# Reading a nanobody interface, one mutant at a time

Target: DUF7674 domain-containing protein, from Bacteroidota (possibly one domain of it): MENNNWTNLNNNKIKPKEFFSELTIEFPDLKTEIENQDYKMVHFRMEFFSDYNILQIKTKNITELKRCFDFQETRIEKLNSDLINALNVSYCESLLLGECAKEMTEIIKLMPPKLKKIYVEYEEYYNGLRKS

Starting binder, a nanobody, with both chains numbered sequentially: QVQLQESGGGLVQAGGSLRLSCAASGSLSRFGSFGWYRQAPGKEREQVAGIFRSGVTDYADSVKGRFTISRDNDTVYLQMNSLKPEDTAVYYCAAKPIINRSGRIGVYYWGQGTQVTVSS

Folding the sequences together gives this model.
Amino acid sequence: MENNNWTNLNNNKIKPKEFFSELTIEFPDLKTEIENQDYKMVHFRMEFFSDYNILQIKTKNITELKRCFDFQETRIEKLNSDLINALNVSYCESLLLGECAKEMTEIIKLMPPKLKKIYVEYEEYYNGLRKS
Amino acid sequence: QVQLQESGGGLVQAGGSLRLSCAASGSLSRFGSFGWYRQAPGKEREQVAGIFRSGVTDYADSVKGRFTISRDNDTVYLQMNSLKPEDTAVYYCAAKPIINRSGRIGVYYWGQGTQVTVSS
């Protein structure tokens, strides 16, 4: 009867509407910009969260930056496919290629393990494209 | 000052197609993502499509399967197929700068808009 546990875990996936509702409760500064986007525009909503993370890097607000990373980390196992895709190509890419790209070699050291794994794998994927 | 310019709007019969273009002054490389928005009279502006530097795209439900956003180095496009009267709106291009010196989030540059009218 082990299949029942797997079925229950799969049914607990977080969908974009719930994810961004929780995000704007935890990070109220994002509420206006996120709610101005259609809830199905998952990549653009995630990009606003990336902007908030980048602002914390620029201003050296490490406590708030860790709060941002923890928000992602605690949800990674629960994300649906749309959110996983946005985590890679909106969130991780924005950090990798954005305004604070030079800082990311040190910022990676602050990431919790699941988030760090996703970021490093995306970085390797992206760097592989450039070398090809 | 306006750094984005839309073109390609016009009048089209239902079921027809239009292709919108958005040109930026200088290279598009200074922007991380682009979006197409629309606003019908008396309604709030809504985002209908977006594209990232990586080429990943995102669409509102109302246009998915009918609209395609794309870009080259100089221009962002919106191909609109199977147009319906409810697609009638002013369409705006928006671009998000990679470098944001304002200390705020949600900074976009906007075009002036191009009218799309779909008749029955």

Every structure and every binding effect described here is computed, not measured, and may be mistaken.

## 1. D58→N and N100→I

The first mutant combines D58→N in CDR2 with N100→I in CDR3, and is predicted to bind worse than the template, here the starting binder. In the template, the D58 side chain hydrogen-bonds to the backbone of the target's V42 and H43, and also touches M41 and F44. N58 keeps only H43. I100 gains contact with the target's D51 and I54, and its backbone hydrogen bond moves from K58 to E99. The loss of the charged side chain's hydrogen bonds probably matters, though the two changes are not separated. The template stays as it is.

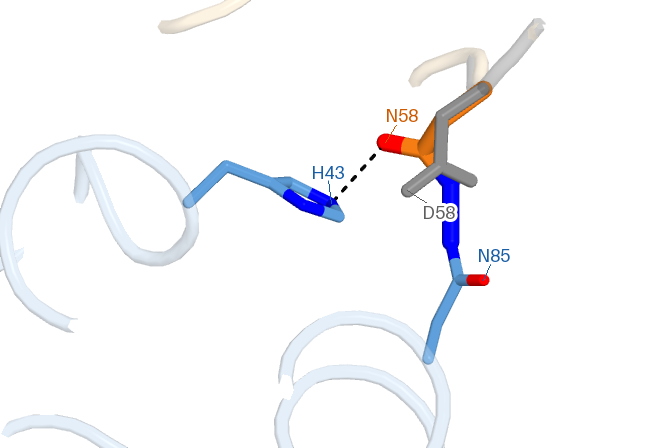
D58→N on the binder, with the target's H43 and N85; the old side chain is gray, the new one orange and the target's residues blue. Here and below, any dashes link polar atoms that lie close in one sampled model; only those that persist from model to model count as bonds in the text.

## 2. K96→E and Y108→M

Both changes lie in CDR3: K96→E and Y108→M. Together they bring a large predicted loss of binding. K96 forms a salt bridge with the target's D51 and lies against E47, while Y108 rests on F48. The mutant's placement is too uncertain to read new contacts from. Still, E96 would put a negative charge near two acidic target residues, so repulsion is a likely part of the problem. Methionine also gives up the aromatic ring of Y108, and its share is unknown. The template is kept.

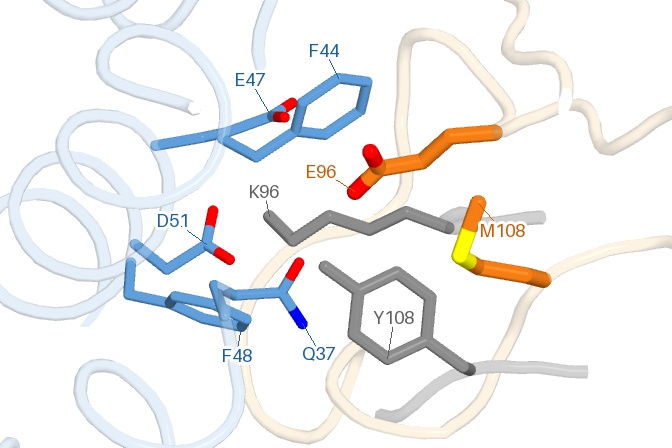
K96→E and Y108→M on the binder, with the target's Q37, F44, E47, F48 and D51.

## 3. I105→P and Y108→W

In CDR3 again, I105→P is paired with Y108→W, and this mutant is predicted to bind far worse. The template's I105 packs against the target's E33 and D51, and Y108 against F48. No reliable pose emerges for the mutant, so its contacts cannot explain the result. Proline has a smaller nonpolar side chain than isoleucine and tryptophan is bulkier than tyrosine; either difference in size may disturb the packing. The template does not change.

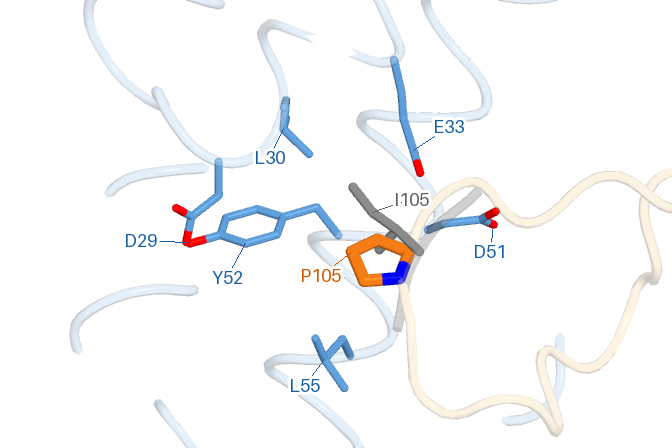
I105→P on the binder, with the target's D29, L30, E33, D51, Y52 and L55.

## 4. F34→L and D58→R

This mutant joins F34→L in CDR1 to D58→R in CDR2. Predicted binding is strongly reduced. F34 only just reaches the target's F44, whereas D58 holds the backbone of V42 and H43. The mutant's pose is not trustworthy enough to show what replaces those contacts. Arginine is larger than aspartate and carries the opposite charge, so it is probably a poor stand-in here, but F34→L may contribute too. Neither change is carried forward.

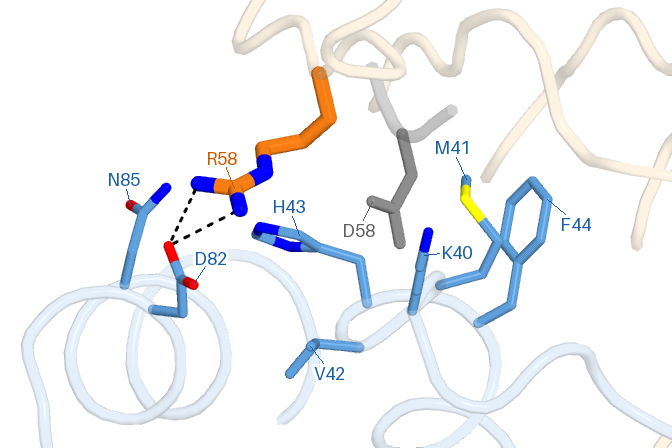
D58→R on the binder, with the target's K40, M41, V42, H43, F44, D82 and N85.

## 5. F52→S and D58→R

D58→R returns, now with F52→S, also in CDR2, and the mutant is again predicted to bind far worse. F52 packs against the target's H43, F44, E47 and S90; serine is small and polar, and offers much less surface to fill that space. As before, the modelled placement is uncertain. The one change shared with the previous mutant is D58→R, which makes it suspect without proving its part. The template stands.

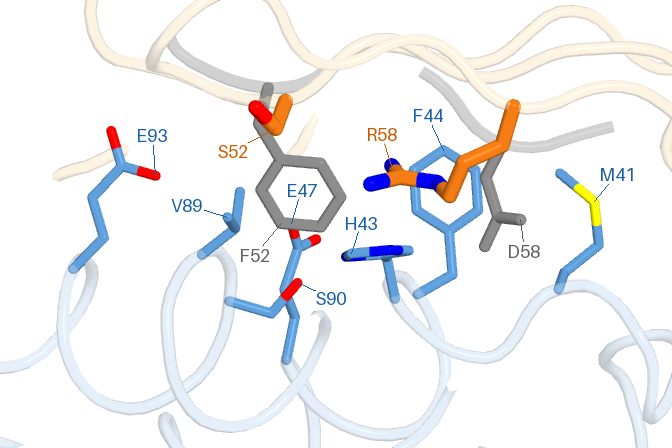
D58→R and F52→S on the binder, with the target's M41, H43, F44, E47, V89, S90 and E93.

## 6. D58→E and G103→V

Here D58→E in CDR2 accompanies G103→V in CDR3, and predicted binding is essentially unchanged. E58 still touches the target's M41 and H43, and its side chain hydrogen-bonds to the backbone of V42, H43 and now F44. At position 103, valine stays as marginal to L55 as glycine was. Glutamate keeps the negative charge of aspartate, which probably explains why the contacts survive the longer side chain. With no predicted gain, the template remains.

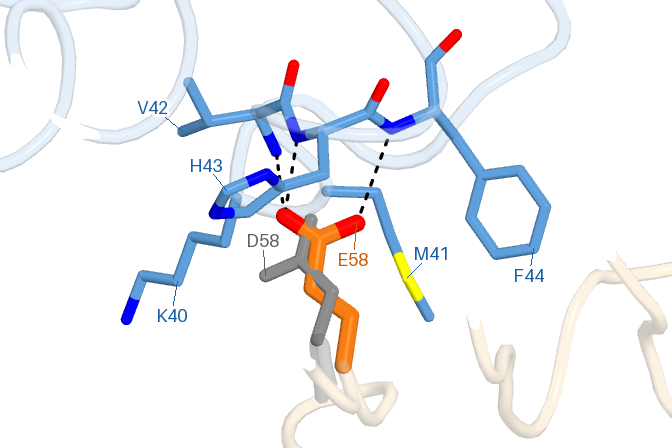
D58→E on the binder, with the target's K40, M41, V42, H43 and F44.

## 7. V56→I and G103→P

V56→I in CDR2 and G103→P in CDR3 together are predicted to improve binding, and both enter the template. The local contacts do not explain why: I56 keeps the target's H43 but loses V89, and P103 is still only near L55. Elsewhere, I105 gains Y52, A60 gains D38, and the backbone of S102 hydrogen-bonds to K58, while the backbone hydrogen bond from S54 to E93 disappears. The added nonpolar contact at Y52 may help, but neither change can be given the credit.

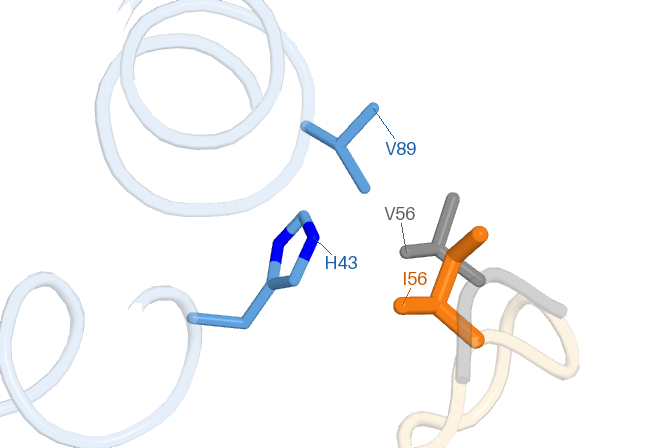
V56→I on the binder, with the target's H43 and V89.

## 8. F52→L and I56→R

Two CDR2 changes, F52→L and I56→R, give a mutant predicted to bind far worse. L52 keeps the contacts of F52 with the target's H43, F44 and E47. R56, however, leaves H43 for V89, and the backbone hydrogen bonds from N100 and S102 to K58 are lost. A likely reason is that a charged arginine suits this partly nonpolar patch less well than isoleucine. The template keeps F52 and I56.

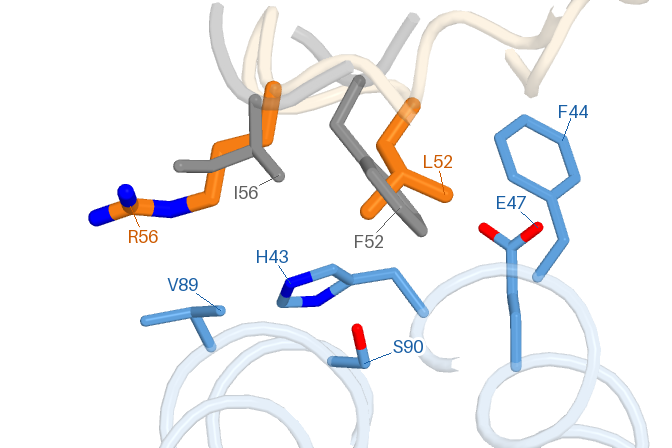
F52→L and I56→R on the binder, with the target's H43, F44, E47, V89 and S90.

## 9. G32→Q and F52→L

F52→L appears again, this time with G32→Q in CDR1, and the pair is predicted to bind better. G32 has no steady contact with the target; Q32 hydrogen-bonds to E47 and S94. L52 still packs against H43 and F44, though no longer against E47. The new polar side chain, placed among polar partners, plausibly accounts for some of the gain, but F52→L is not tested alone. Both changes join the template.

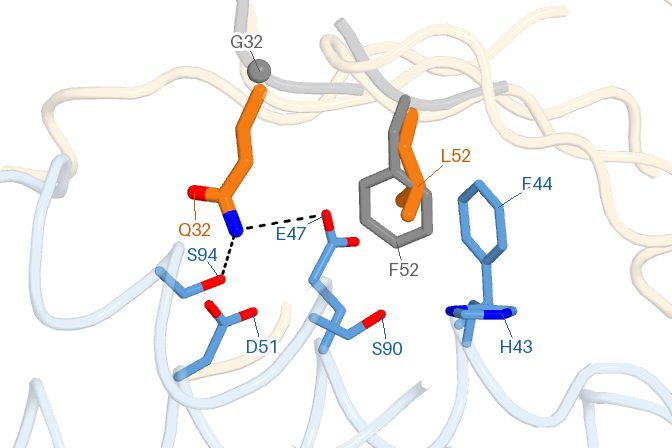
F52→L and G32→Q on the binder, with the target's H43, F44, E47, D51, S90 and S94.

## 10. D58→E and Y59→I

D58→E now comes with its CDR2 neighbor, Y59→I. This mutant shows a predicted gain, and both changes are carried forward. E58 holds the backbone of the target's V42 and H43 through its side chain and touches M41, but gives up F44. I59 sits no closer to K40 and M41 than Y59 did. In CDR3, I98 gains L97 and I99 gains G98, while K96 loses a salt bridge with E47 yet keeps the one with D51. The extra nonpolar contacts may help; what each change contributes stays open.

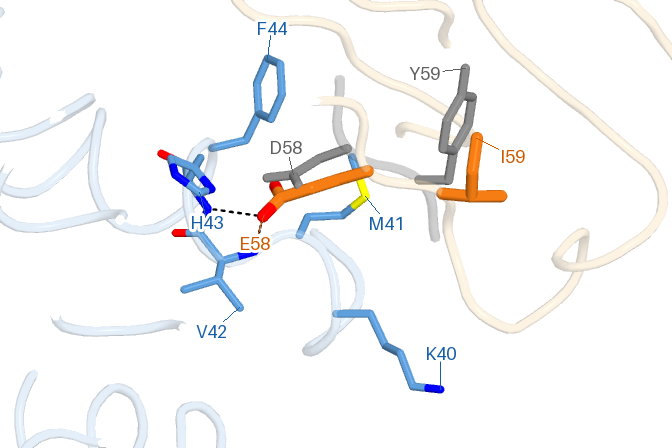
D58→E and Y59→I on the binder, with the target's K40, M41, V42, H43 and F44.

## 11. S33→K and P97→V

S33→K in CDR1 and P97→V in CDR3 are together predicted to impair binding severely. S33 is small, packs against the target's F44 and hydrogen-bonds to E47; P97 makes no steady contact. The mutant has no dependable pose to compare. Lysine's opposite charge to E47 might look attractive, but its much greater size is probably hard to fit where serine sits. The template is unaltered.

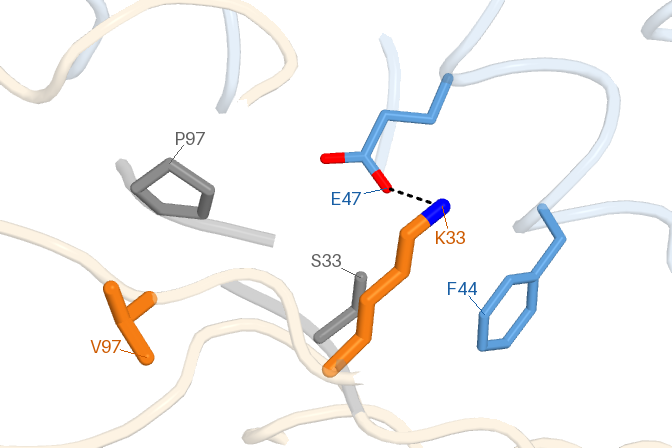
S33→K and P97→V on the binder, with the target's F44 and E47.

## 12. I99→D and I105→L

This CDR3 mutant, with I99→D and I105→L, is predicted to bind worse. I99 packs against the target's G98 and E99, but D99 brings a negative charge close to E99, where repulsion is likely. L105 keeps F48, D51 and Y52 while losing L30 and E33, so even this conservative swap narrows the contact. Which change weighs more cannot be told. Both isoleucines stay in the template.

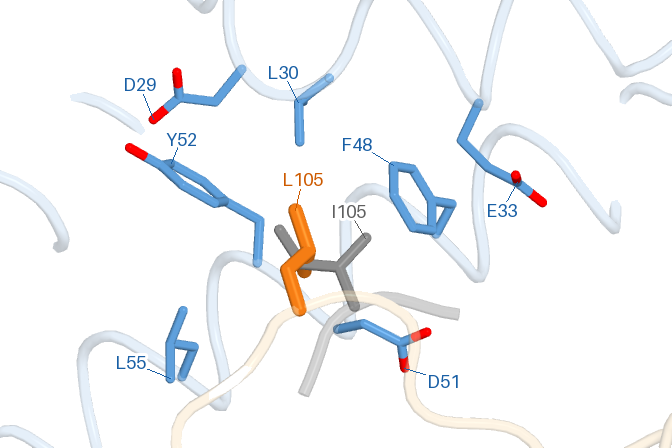
I105→L on the binder, with the target's D29, L30, E33, F48, D51, Y52 and L55.

## 13. E58→D and R104→T

E58→D restores the starting residue in CDR2, alongside R104→T in CDR3, and predicted binding is reduced. D58 itself looks well connected: it regains the target's F44 and hydrogen-bonds to the backbone of V42, H43 and F44. The losses lie in CDR3, where I98 leaves L97, I99 leaves G98 and P103 leaves K58. R104 was near D51, so removing its positive charge may hurt, but the pairing leaves this unsettled. The template keeps E58 and R104.

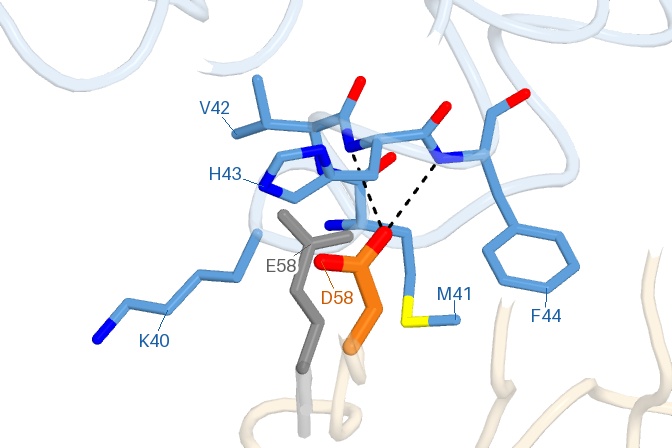
E58→D on the binder, with the target's K40, M41, V42, H43 and F44.

## 14. I51→W and I56→V

I51→W and I56→V, both in CDR2, make a mutant that is predicted to bind worse. W51 remains at the margin of the target's F44, as I51 was. V56 keeps H43 but loses V89, and in CDR3 the contacts of I98 with L97 and I99 with G98 vanish, although K96 gains a salt bridge with E47. Valine's smaller nonpolar surface may be one factor; tryptophan's bulk could be another. The template is retained.

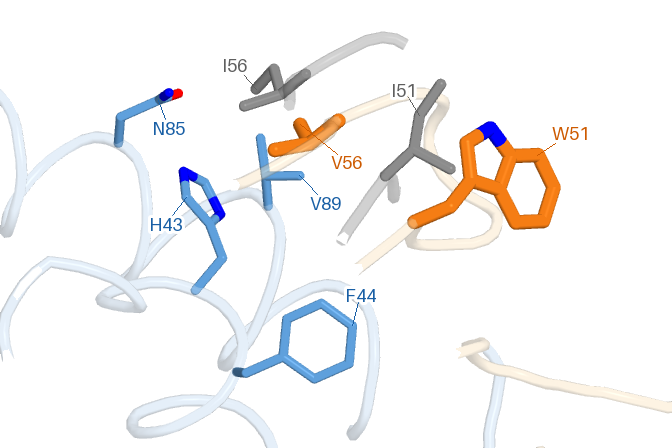
I56→V and I51→W on the binder, with the target's H43, F44, N85 and V89.

## 15. G50→S and S54→L

With G50→S and S54→L, again in CDR2, the mutant is predicted to bind far worse. Both new side chains find contacts: S50 with the target's F44, and L54 with L129. Yet Q32 loses its hydrogen bond to E47, and Q47 loses both its hydrogen bond to Q37 and its packing on F44. The larger side chains may displace their neighbors, so new contacts alone do not promise better predicted binding. The template is left alone.

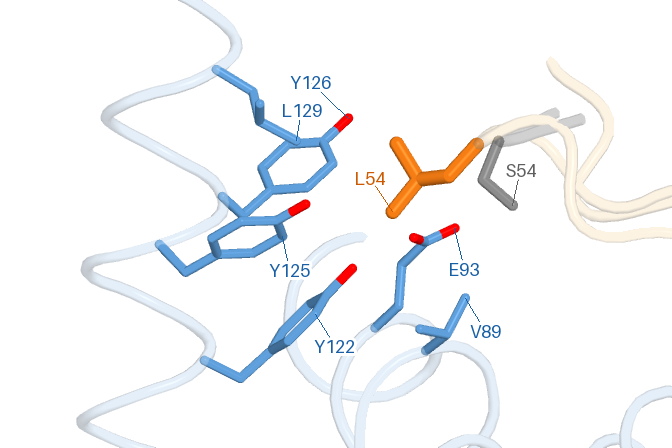
S54→L on the binder, with the target's V89, E93, Y122, Y125, Y126 and L129.

## 16. K96→Q and R101→H

In CDR3, K96→Q and R101→H together cause a large predicted loss. Q96 still hydrogen-bonds to the target's D51, but the salt bridge and the contact with E47 are gone. H101, like R101, stays on the fringe near E99. Glutamine is polar but uncharged, so it probably cannot replace lysine's attraction to the acidic pair. R101→H may add to the loss. The template keeps K96 and R101.

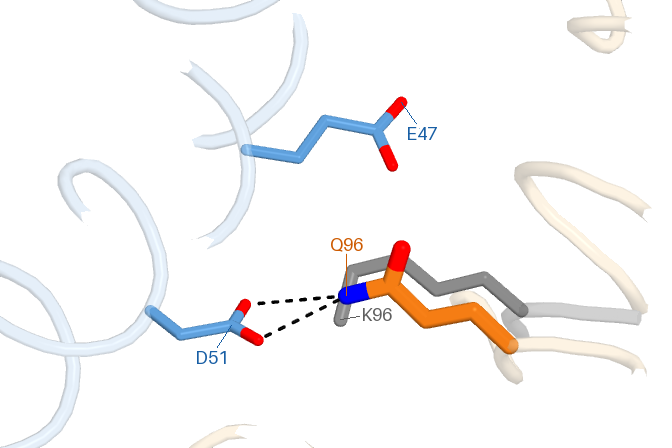
K96→Q on the binder, with the target's E47 and D51.

## 17. I51→V and I56→N

I51→V and I56→N, in CDR2, are predicted to weaken binding. V51 is as marginal to the target's F44 as I51. N56 merely skirts H43 and N85, without the packing that I56 has on H43 and V89. Asparagine's polar side chain is probably a poor match for that contact, though I105 also loses L30 and F48 at a distance. Neither change is adopted.

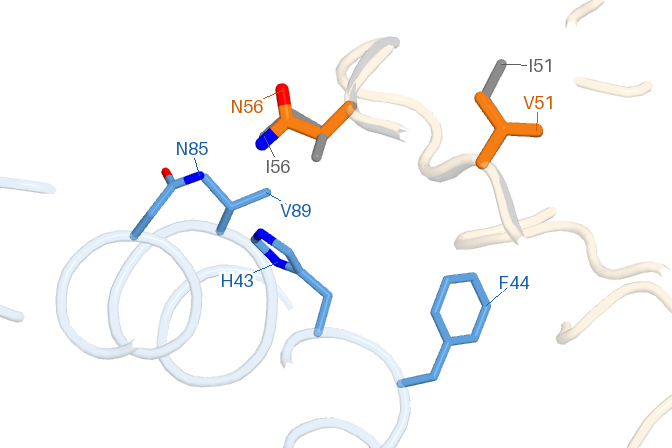
I56→N and I51→V on the binder, with the target's H43, F44, N85 and V89.

## The final design

The best design is therefore the template set by mutant 10, which carries G32→Q, F52→L, V56→I, D58→E, Y59→I and G103→P. It is predicted to bind far better than the starting binder.

Final binder: QVQLQESGGGLVQAGGSLRLSCAASGSLSRFQSFGWYRQAPGKEREQVAGILRSGITEIADSVKGRFTISRDNDTVYLQMNSLKPEDTAVYYCAAKPIINRSPRIGVYYWGQGTQVTVSS

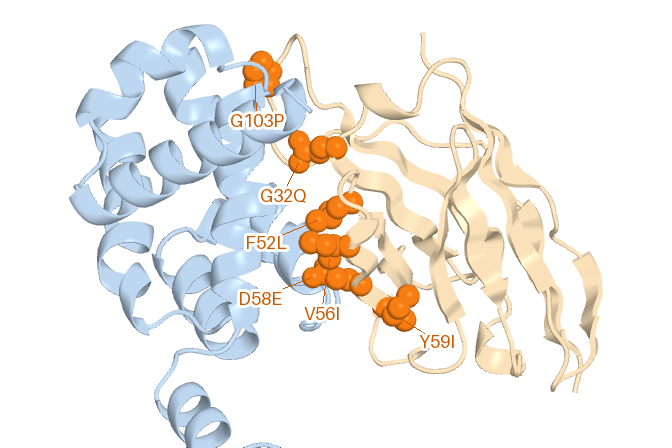
The whole final complex, with the target pale blue, the binder pale orange and the side chains that differ from the start shown as orange spheres.

## What this target wants from a binder

The predictions favor an acid at position 58, facing the backbone of the target's V42 and H43. Aspartate and glutamate both make these hydrogen bonds, and the choice between them is not settled. Asparagine and arginine both appear in mutants that fare worse.

At position 96, they favor lysine, facing the target's acidic E47 and D51. Mutants with glutamate or glutamine there lose heavily, always alongside a second change.

Around the target's H43, F44 and V89, nonpolar side chains look best: leucine or phenylalanine at 52, and isoleucine at 56. Serine at 52, and arginine or asparagine at 56, are best avoided. In CDR3, isoleucine at 99 and 105 supports the predicted interface, and an acid at 99 risks repulsion from E99.

Glutamine at 32 can reach E47 and S94, while small residues at 33, 50 and 54 seem worth keeping. Y108 packs on F48, but its replacements were never tested apart from other changes. Since every mutant here pairs two changes, these remain leanings to test, not rules.